Minibinder design against a DinB-like domain-containing protein

The target is a DinB-like domain-containing protein, or possibly one domain of it. The site considered here spans several helices and the neighbouring loops. All structures and outcomes below are computed, so the effects on binding, however plausible, remain unmeasured predictions.

Target sequence: MTTTAELLQDGYARIAQETNAVLDGLSPTLLTYRLDPAANTIAWLIWHLTRVQDDHLADAFDRPQVWIADGWATRFALPFADEVIGYGQSSADVAQVQPSIENLQGYADGVQARTVELLTGLDDAALDRVVDTRWDPPVTLAVRLISVLSDGLQHVGQAAYVRGAAERLTRS

Starting binder, 66 residues: SHDEAFARFLADKIQFAASHLIKRSGDDERYRELQRALAKARTVEEVIEAADEHGFDVGDNPSSFL

Folding the sequences together gives this model.
């Protein structure tokens, strides 16, 4: 019988699988391609979704972020404070997100490995723990995990869409 | 109106982002003021204005919250 924790693990594995698919064989010039002047890029979308997952799970489980603990902030060398996760960034800020595909993939892999570690062995009592009292009703760990899962799947879907469109527009 | 449904969706996304960003500063009053302002907004323009008045510049790139 599949547990709730196992169901959540399957969901997060799908984010990782789609991230891998988006980056696999991707032309580096398409990483920052803009479908229009205000459109988010594949680089920003993958970095942002991974930063959100890292930040929000680290907060919910009271753990250090992979971004800092494993030196990814230094390796990415973005012109932002280390705690920036992409919320509220301007179109100009989006353009500044220019990591290598290797760094994007490596960071995404690290965050997924941490996610598997955090979700392994969770029971219903852990999932019912309140992690944020600033919402009505208060947010449990289960609800937070669903919110982050939803955010990740939406953004990786956007990245896949951008890749498909960018490849067609630049080859025809 | 049809625009009201999308305004509600955008407001929920901004509130989600704000709850995490403001949590780091400990400025719960700013968050609650934003939450109340977003609850009253009926149009996309009103949502963007509420966010801006509380320190979340949405104008150039609203999709950074989506």
């Amino acid at each position: 019988m599949t547990t709730t924790a196992e169901l959540l693990q399957d969901g997060y594995a799908r984010i990782a699988q789609e991230t891998n698919a988006v980056l696999d064989g991707l032309s580096p010039t398409l990483l920052t391609y803009r479908l229009d002047p205000a459109a988010n890029t594949i680089a920003w979308l993958i970095w942002h979704l991974t930063r959100v997952q890292d930040d929000h799970l680290a907060d919910a489980f009271d753990r250090p972020q992979v971004w800092i603990a494993d030196g990814w902030a230094t390796r990415f060398a973005l012109p932002f404070a280390d705690e920036v996760i992409g919320y509220g960034q301007s179109s100009a800020d989006v353009a500044q997100v220019q990591p290598s595909i290797e760094n994007l993939q490596g960071y995404a892999d690290g965050v997924q490995a941490r996610t598997v570690e955090l979700l392994t062995g969770l029971d219903d009592a852990a999932l019912d723990r309140v992690v944020d009292t600033r919402w009505d009703p208060p947010v449990t760990l289960a609800v937070r995990l669903i919110s982050v899962l939803s955010d990740g799947l939406q953004h990786v879907g956007q990245a896949a869409y951008v890749r498909g469109a960018a490849e067609r527009l630049t080859r025809s | 109106s049809h625009d009201e449904a999308f305004a509600r969706f955008l407001a929920d996304k901004i509130q989600f982002a704000a709850s995490h960003l403001i949590k780091r500063s400990g400025d719960d009053e700013r968050y609650r003021e934003l939450q109340r302002a977003l609850a009253k907004a009926r149009t996309v323009e009103e949502v963007i204005e509420a966010a801006d008045e509380h320190g979340f510049d949405v104008g150039d790139n609203p999709s950074s919250f989506l």

The starting binder has no reliable modelled position on the target. Each round changes the working design, meaning the best so far, and is compared with it. Changes are always in the binder, and target residues are identified as such.

Round 1 makes D28E+Y31R, in a loop and helix 2 respectively. Neither old residue has contacts that can be assigned. The predicted consequence for complex formation is a loss. The variant also lacks a reliable pose, so no contacts explain the result, and both changes are dropped.

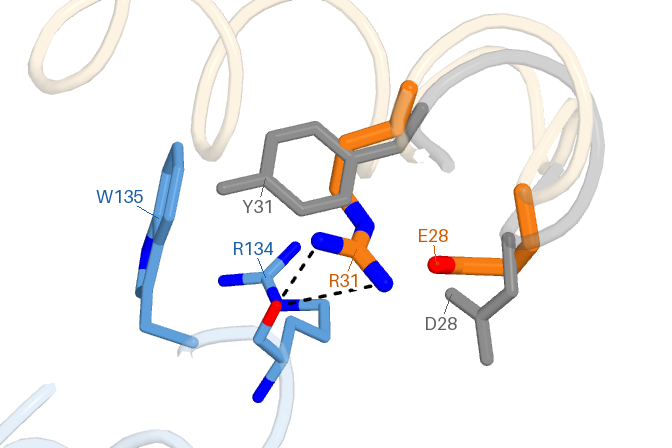
D28E+Y31R near target R134 and W135, with old side chains in gray, new ones in orange and target residues in blue. Only one of the repeated predictions is pictured each time, with dashes for its possible hydrogen bonds; the text follows the consensus of the predictions, so the two can differ.

Round 2 makes Y31S alone, replacing the same helix 2 tyrosine. The predicted outcome is a gain of affinity. The binder now takes a defined pose, with S31 against target R134 and W135. A small side chain probably lets the helix approach this loop where tyrosine was too bulky. Y31S enters the working design.

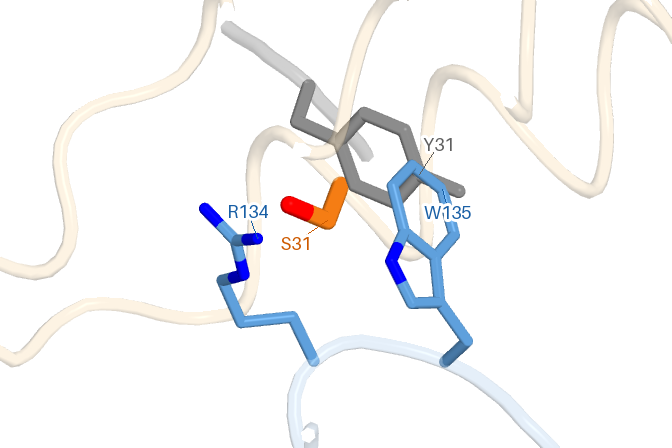
Y31S with target R134 and W135.

Round 3 makes S19A+Q35Y+D57A. S19 in helix 1 hydrogen bonds to target R134, W135 and R144, Q35 in helix 2 lies against target W135 and D136, and loop residue D57 grazes target G88. Modelling places the variant far below the working design. It has no dependable pose and is discarded. Losing the hydrogen bonding side chains at 19 and 35 may matter, but the changes cannot be separated.

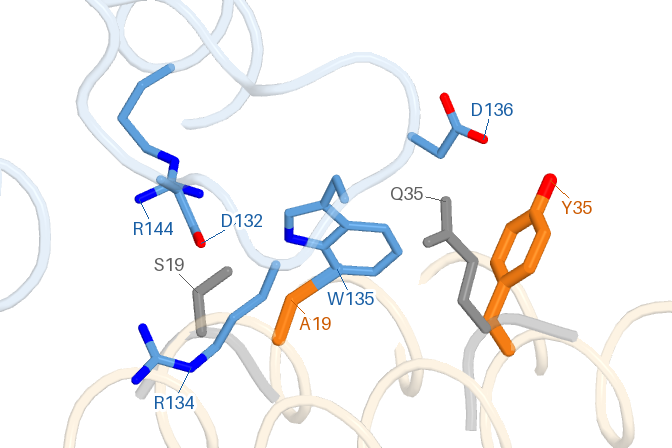
S19A+Q35Y with target D132, R134, W135, D136 and R144.

Round 4 makes K13E+A17P+R24L. In helix 1, K13 forms a salt bridge with target D151 and A17 rests on target Y87. Loop residue R24 bridges to target D59 and D132. We'd expect binding to be much weaker than the working design's. The pose becomes uncertain, and any of the three could be responsible: glutamate faces an acid, proline disrupts a helix, and leucine cannot form salt bridges. None is kept.

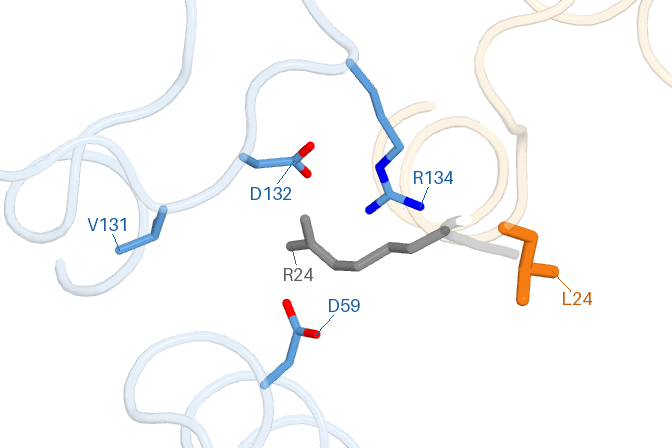
R24L overlaid on the earlier design's pose, with target D59, V131, D132 and R134.

Round 5 makes F16L+R24K+E53R. F16 in helix 1 packs against target V52, H56, S147, V148 and D151. R24 holds its two salt bridges, while E53 in helix 3 has no lasting contact. For binding to the target, the set is predicted to be very harmful. No clear pose remains, and it is dropped. Leucine may underfill the phenylalanine's space, and lysine keeps arginine's charge with fewer hydrogen bonding options.

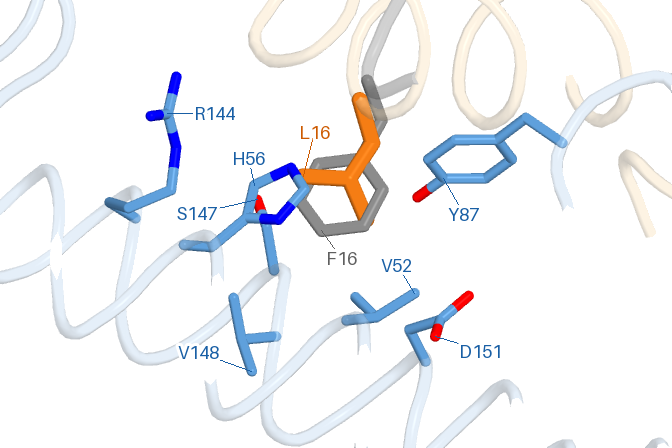
F16L with target V52, H56, Y87, R144, S147, V148 and D151.

Round 6 makes A17S+D60L+S64A. A17 touches target Y87, and loop residue D60 has no steady partner. S64 in the tail sits against target W44 and hydrogen bonds to the backbone of target G88 and Q89. The variant's computed affinity is far lower than the working design's. It cannot be placed with confidence and is set aside. Removal of the S64 hydroxyl is one plausible cause.

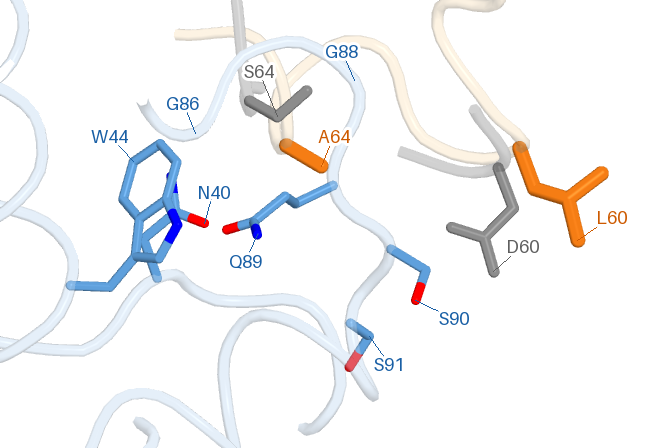
S64A+D60L overlaid on the earlier design's pose, with target N40, W44, G88 and Q89 among the residues shown.

Round 7 makes D60E+F65Y. D60 is free of stable target contacts, while tail residue F65 lies on target Y87 and G88. The modelled effect on complex formation is a gain. Y65 keeps the same packing, and E60 still has no partner. Target Y87 gains contact with binder S64 and loses it with binder H20. The tail may sit better, though the contacts do not show which change helps. Both join the working design.

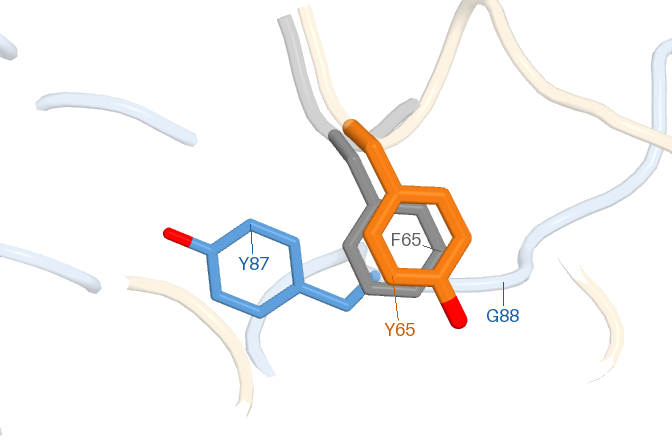
F65Y with target Y87 and G88.

Round 8 makes Q15I+A18M+L66W. Q15 and A18 in helix 1 both touch target W135, and the terminal L66 uses its backbone to hydrogen bond to target H155 and Q158. The prediction is a large loss of affinity. The new residues keep those contacts, but binder R24 loses its salt bridge to target D132. Extra bulk beside target W135 may shift that loop relative to the binder. The working design stays as it is.

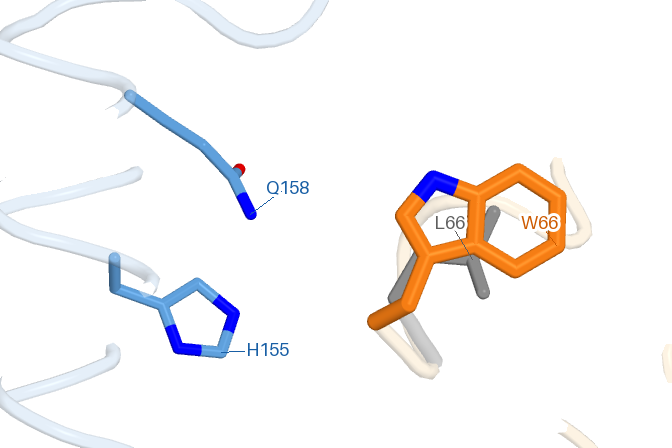
L66W with target H155 and Q158.

Round 9 makes F16L+A39K+S63D. F16 fills its patch on the target helices, A39 in helix 2 has no persistent contact, and the S63 backbone bonds to target N40. The calculation puts this variant far below the working design. D63 keeps the backbone bond and K39 brushes target D136. L16 no longer reaches target V52 or V148, and binder R24 loses its bridge to target D59. The smaller side chain at 16 may seat helix 1 less well, and the set is dropped.

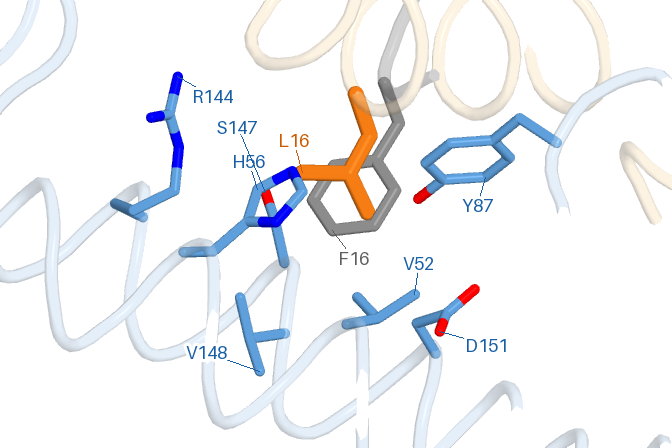
F16L with target V52, H56, S147, V148 and D151 among the surrounding residues.

Round 10 makes Y65W+L66H at the end of the tail. Y65 covers target Y87 and G88, and the L66 backbone bonds to target H155 and Q158. Binding is expected to be far weaker than for the working design. With no trustworthy pose, the pair is discarded. Tryptophan may be too large for the spot, although the histidine could also contribute.

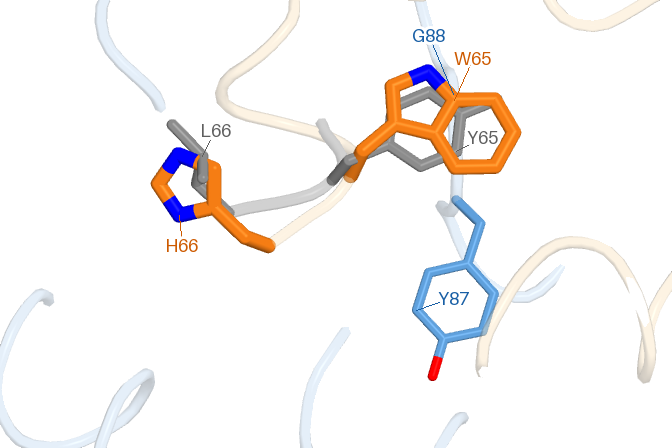
Y65W+L66H with target Y87 and G88.

Round 11 makes K23Y+R24K+D28T, all in the loop after helix 1. K23 grazes target R134 and D28 packs against it, while R24 pairs with target D59 and D132 and bonds to the backbone of target V131. The combination is predicted to be harmful. Y23 packs on target D59 and R134, and T28 keeps its contact, but K24 only skims target D55 and R134. Both salt bridges are gone, suggesting that positive charge alone is insufficient at 24. None is carried forward.

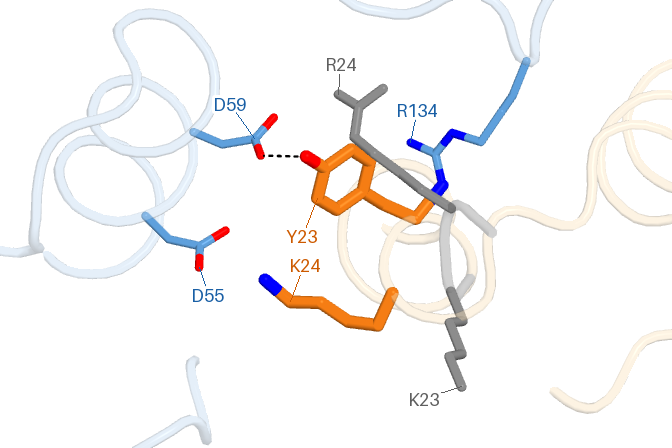
R24K+K23Y with target D55, D59 and R134, the old binder overlaid on the new pose.

Round 12 makes Q35M alone. Q35 packs against target W135 and D136 and hydrogen bonds to the latter's backbone. Modelled affinity is much lower than the working design's, and the binder loses its defined position. Methionine is similar in size but lacks the amide, so that hydrogen bond probably matters. Q35 stays.

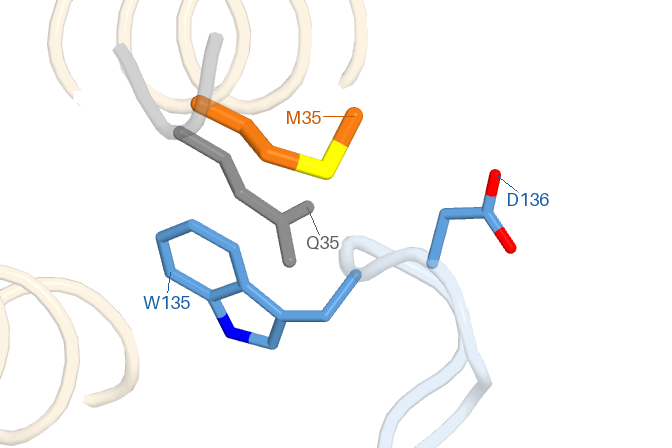
Q35M with target W135 and D136.

Round 13 makes S19D alone. S19 hydrogen bonds to target W135 and R144, and through its backbone to target R134. The computed consequence for complex formation is a large loss. D19 gains a salt bridge with target R144, but it also sits near the acidic target D132, which loses its bridge to binder R24. The new charge apparently disturbs an existing network by more than it adds. S19 is retained.

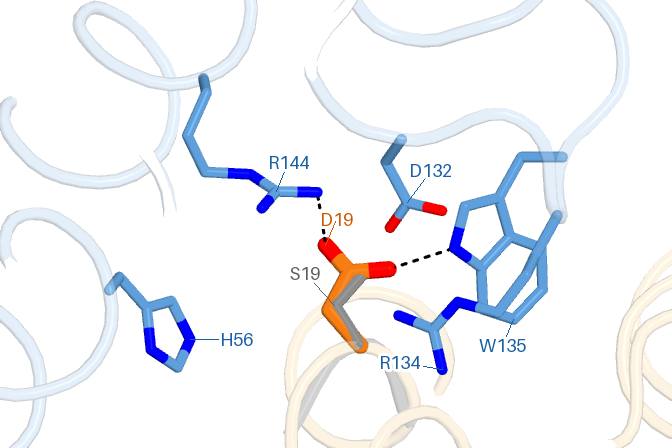
S19D with target H56, D132, R134, W135 and R144.

Round 14 makes E33S+H54R+D57K, in helix 2, helix 3 and the following loop. None of the old residues has a steady target contact in the working design. The predicted outcome is a large gain of affinity. K57 packs against target G88, and binder N61 gains a hydrogen bond to the backbone of target Q89, while S33 and R54 stay out of contact. These small differences hardly explain the gain. The binder becomes less negative, which may suit an acid-rich site, but no single change can be credited. All three enter the working design.

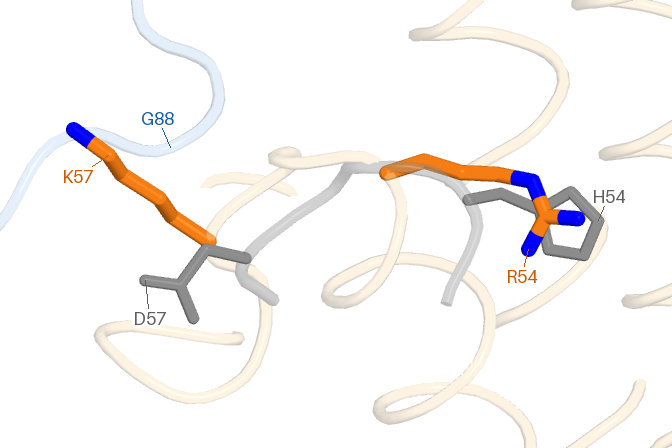
D57K+H54R with target G88.

Round 15 makes Y65L alone, replacing the ring that lies on target Y87 and G88. Modelling ranks it far below the working design. No reliable pose is found, and Y65 stays. A branched side chain probably cannot match a flat ring against a tyrosine and the exposed backbone of a glycine.

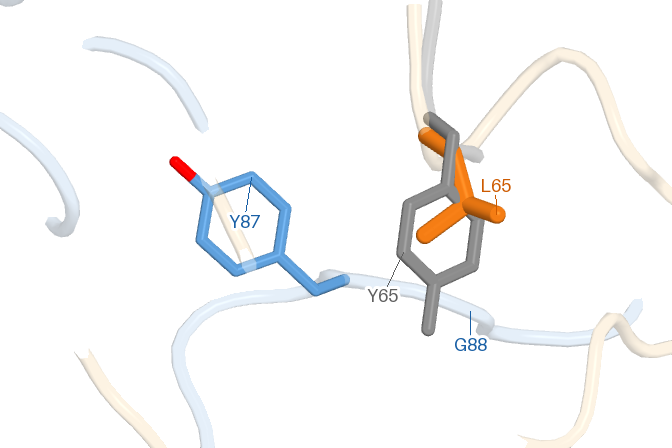
Y65L with target Y87 and G88.

Round 16 makes H20L+K57R+Y65L. H20 in helix 1 hydrogen bonds to target D55 and the backbone of target E83, and touches target I85. K57 and Y65 both meet target G88. We'd expect much weaker binding than the working design's. The pose is again undefined and the set is dropped. Y65L does this on its own, so little can be concluded about the other two changes.

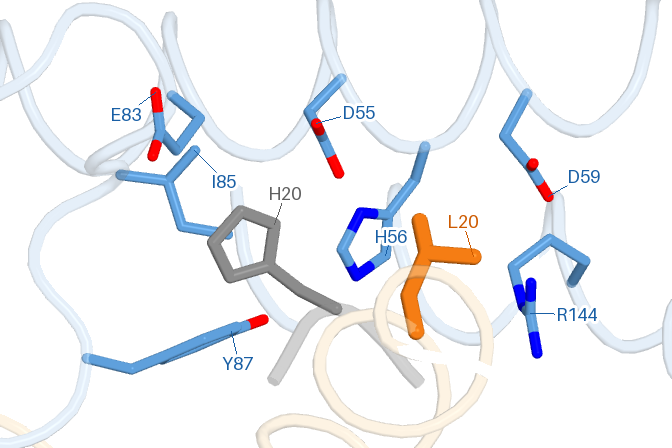
H20L with target D55, E83 and I85 among the surrounding residues.

Round 17 makes L34M+Y65F. L34 in helix 2 makes glancing contact with target W135, and Y65 rests on target Y87 and G88. The pair is predicted to be strongly detrimental to binding. F65 keeps the packing, but M34 has no steady contact, and binder R32 loses its hold on target W135 and the backbone of target R134. Either a shift in helix 2 or the missing tyrosine hydroxyl could be the cause. Neither change is kept.

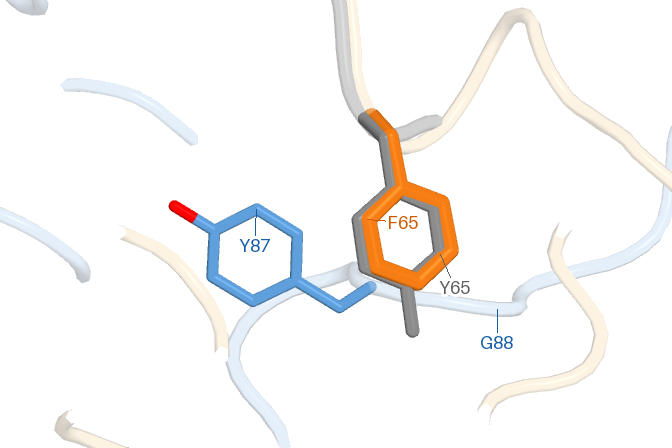
Y65F with target Y87 and G88.

Round 18 makes S31G alone. S31 fits against target R134 and W135. The variant's predicted affinity is far lower than the working design's. G31 only brushes target W135. Binder K23 takes over the salt bridge to target D59 from R24, which also loses its bond to target V131. Position 31 seems to need a small side chain, with glycine offering too little packing and perhaps loosening the helix. S31 stays.

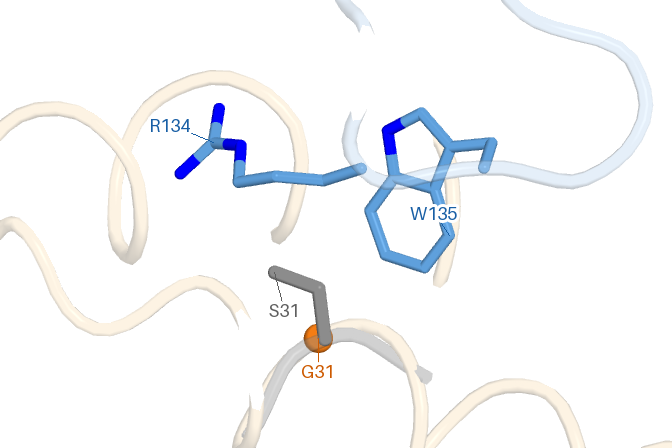
S31G with target R134 and W135.

Round 19 makes R24Q+Y65R. R24 links target D59, V131 and D132, and Y65 covers target Y87 and G88. The modelled result for complex formation is a large loss. The variant has no settled pose and is discarded. Glutamine removes the charge at 24 and arginine removes the ring at 65, and either could be enough.

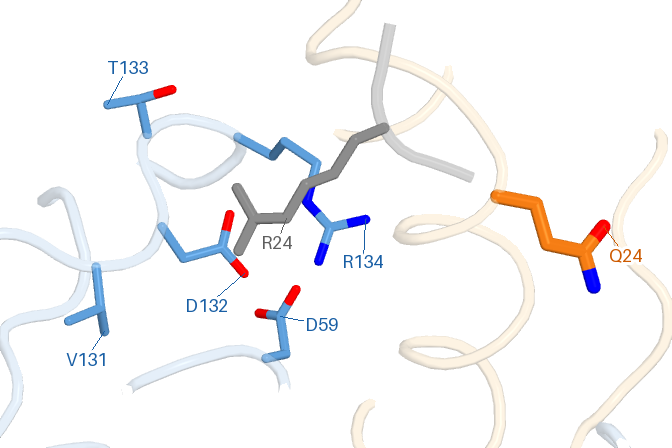
R24Q overlaid on the earlier design's pose, with target D59, V131, D132, T133 and R134.

The best design overall comes from round 14 and carries Y31S+E33S+H54R+D57K+D60E+F65Y. It is predicted to bind far better than the start, with a confidently modelled interface.

Final binder: SHDEAFARFLADKIQFAASHLIKRSGDDERSRSLQRALAKARTVEEVIEAADERGFKVGENPSSYL

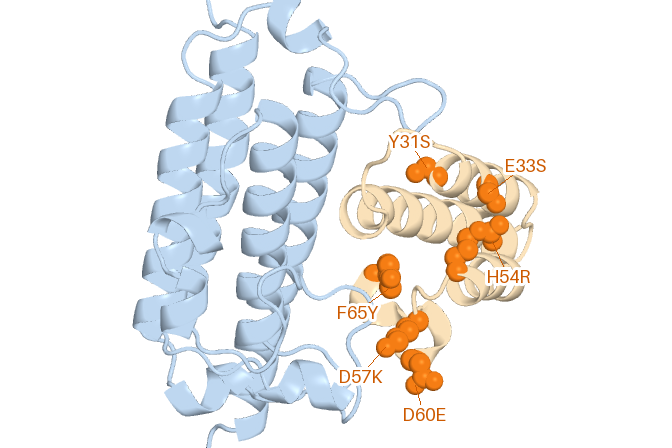
The whole final complex, with the target in pale blue, the binder in pale orange and side chains that differ from the start as orange spheres.

Against this target, the predictions favor a close, polar fit to the target loop from V131 to D136. Binder position 31 does best with serine, rather than a bulky residue or glycine. Position 35 favors glutamine, which can bond to the target backbone, and position 19 a small, neutral hydrogen bond donor, with aspartate to be avoided. Binder R32 also holds this loop, and added bulk at 15 and 18 is suspect.

On the target helices, the modelled interface rests on binder F16 against target V52 and V148, with binder K13 and H20 meeting target D151 and D55. Binder R24 ties the helices to the loop through target D59 and D132. Every variant replacing one of these four is predicted to do worse, though always alongside other changes.

At target Y87 and G88, the predictions favor an aromatic ring at binder position 65, preferably tyrosine, with serine at 64 bonding to the target backbone. Leucine at 65 is to be avoided. Around the edge of the interface, they favor S33, R54 and K57 as a group, which leaves the binder less acidic.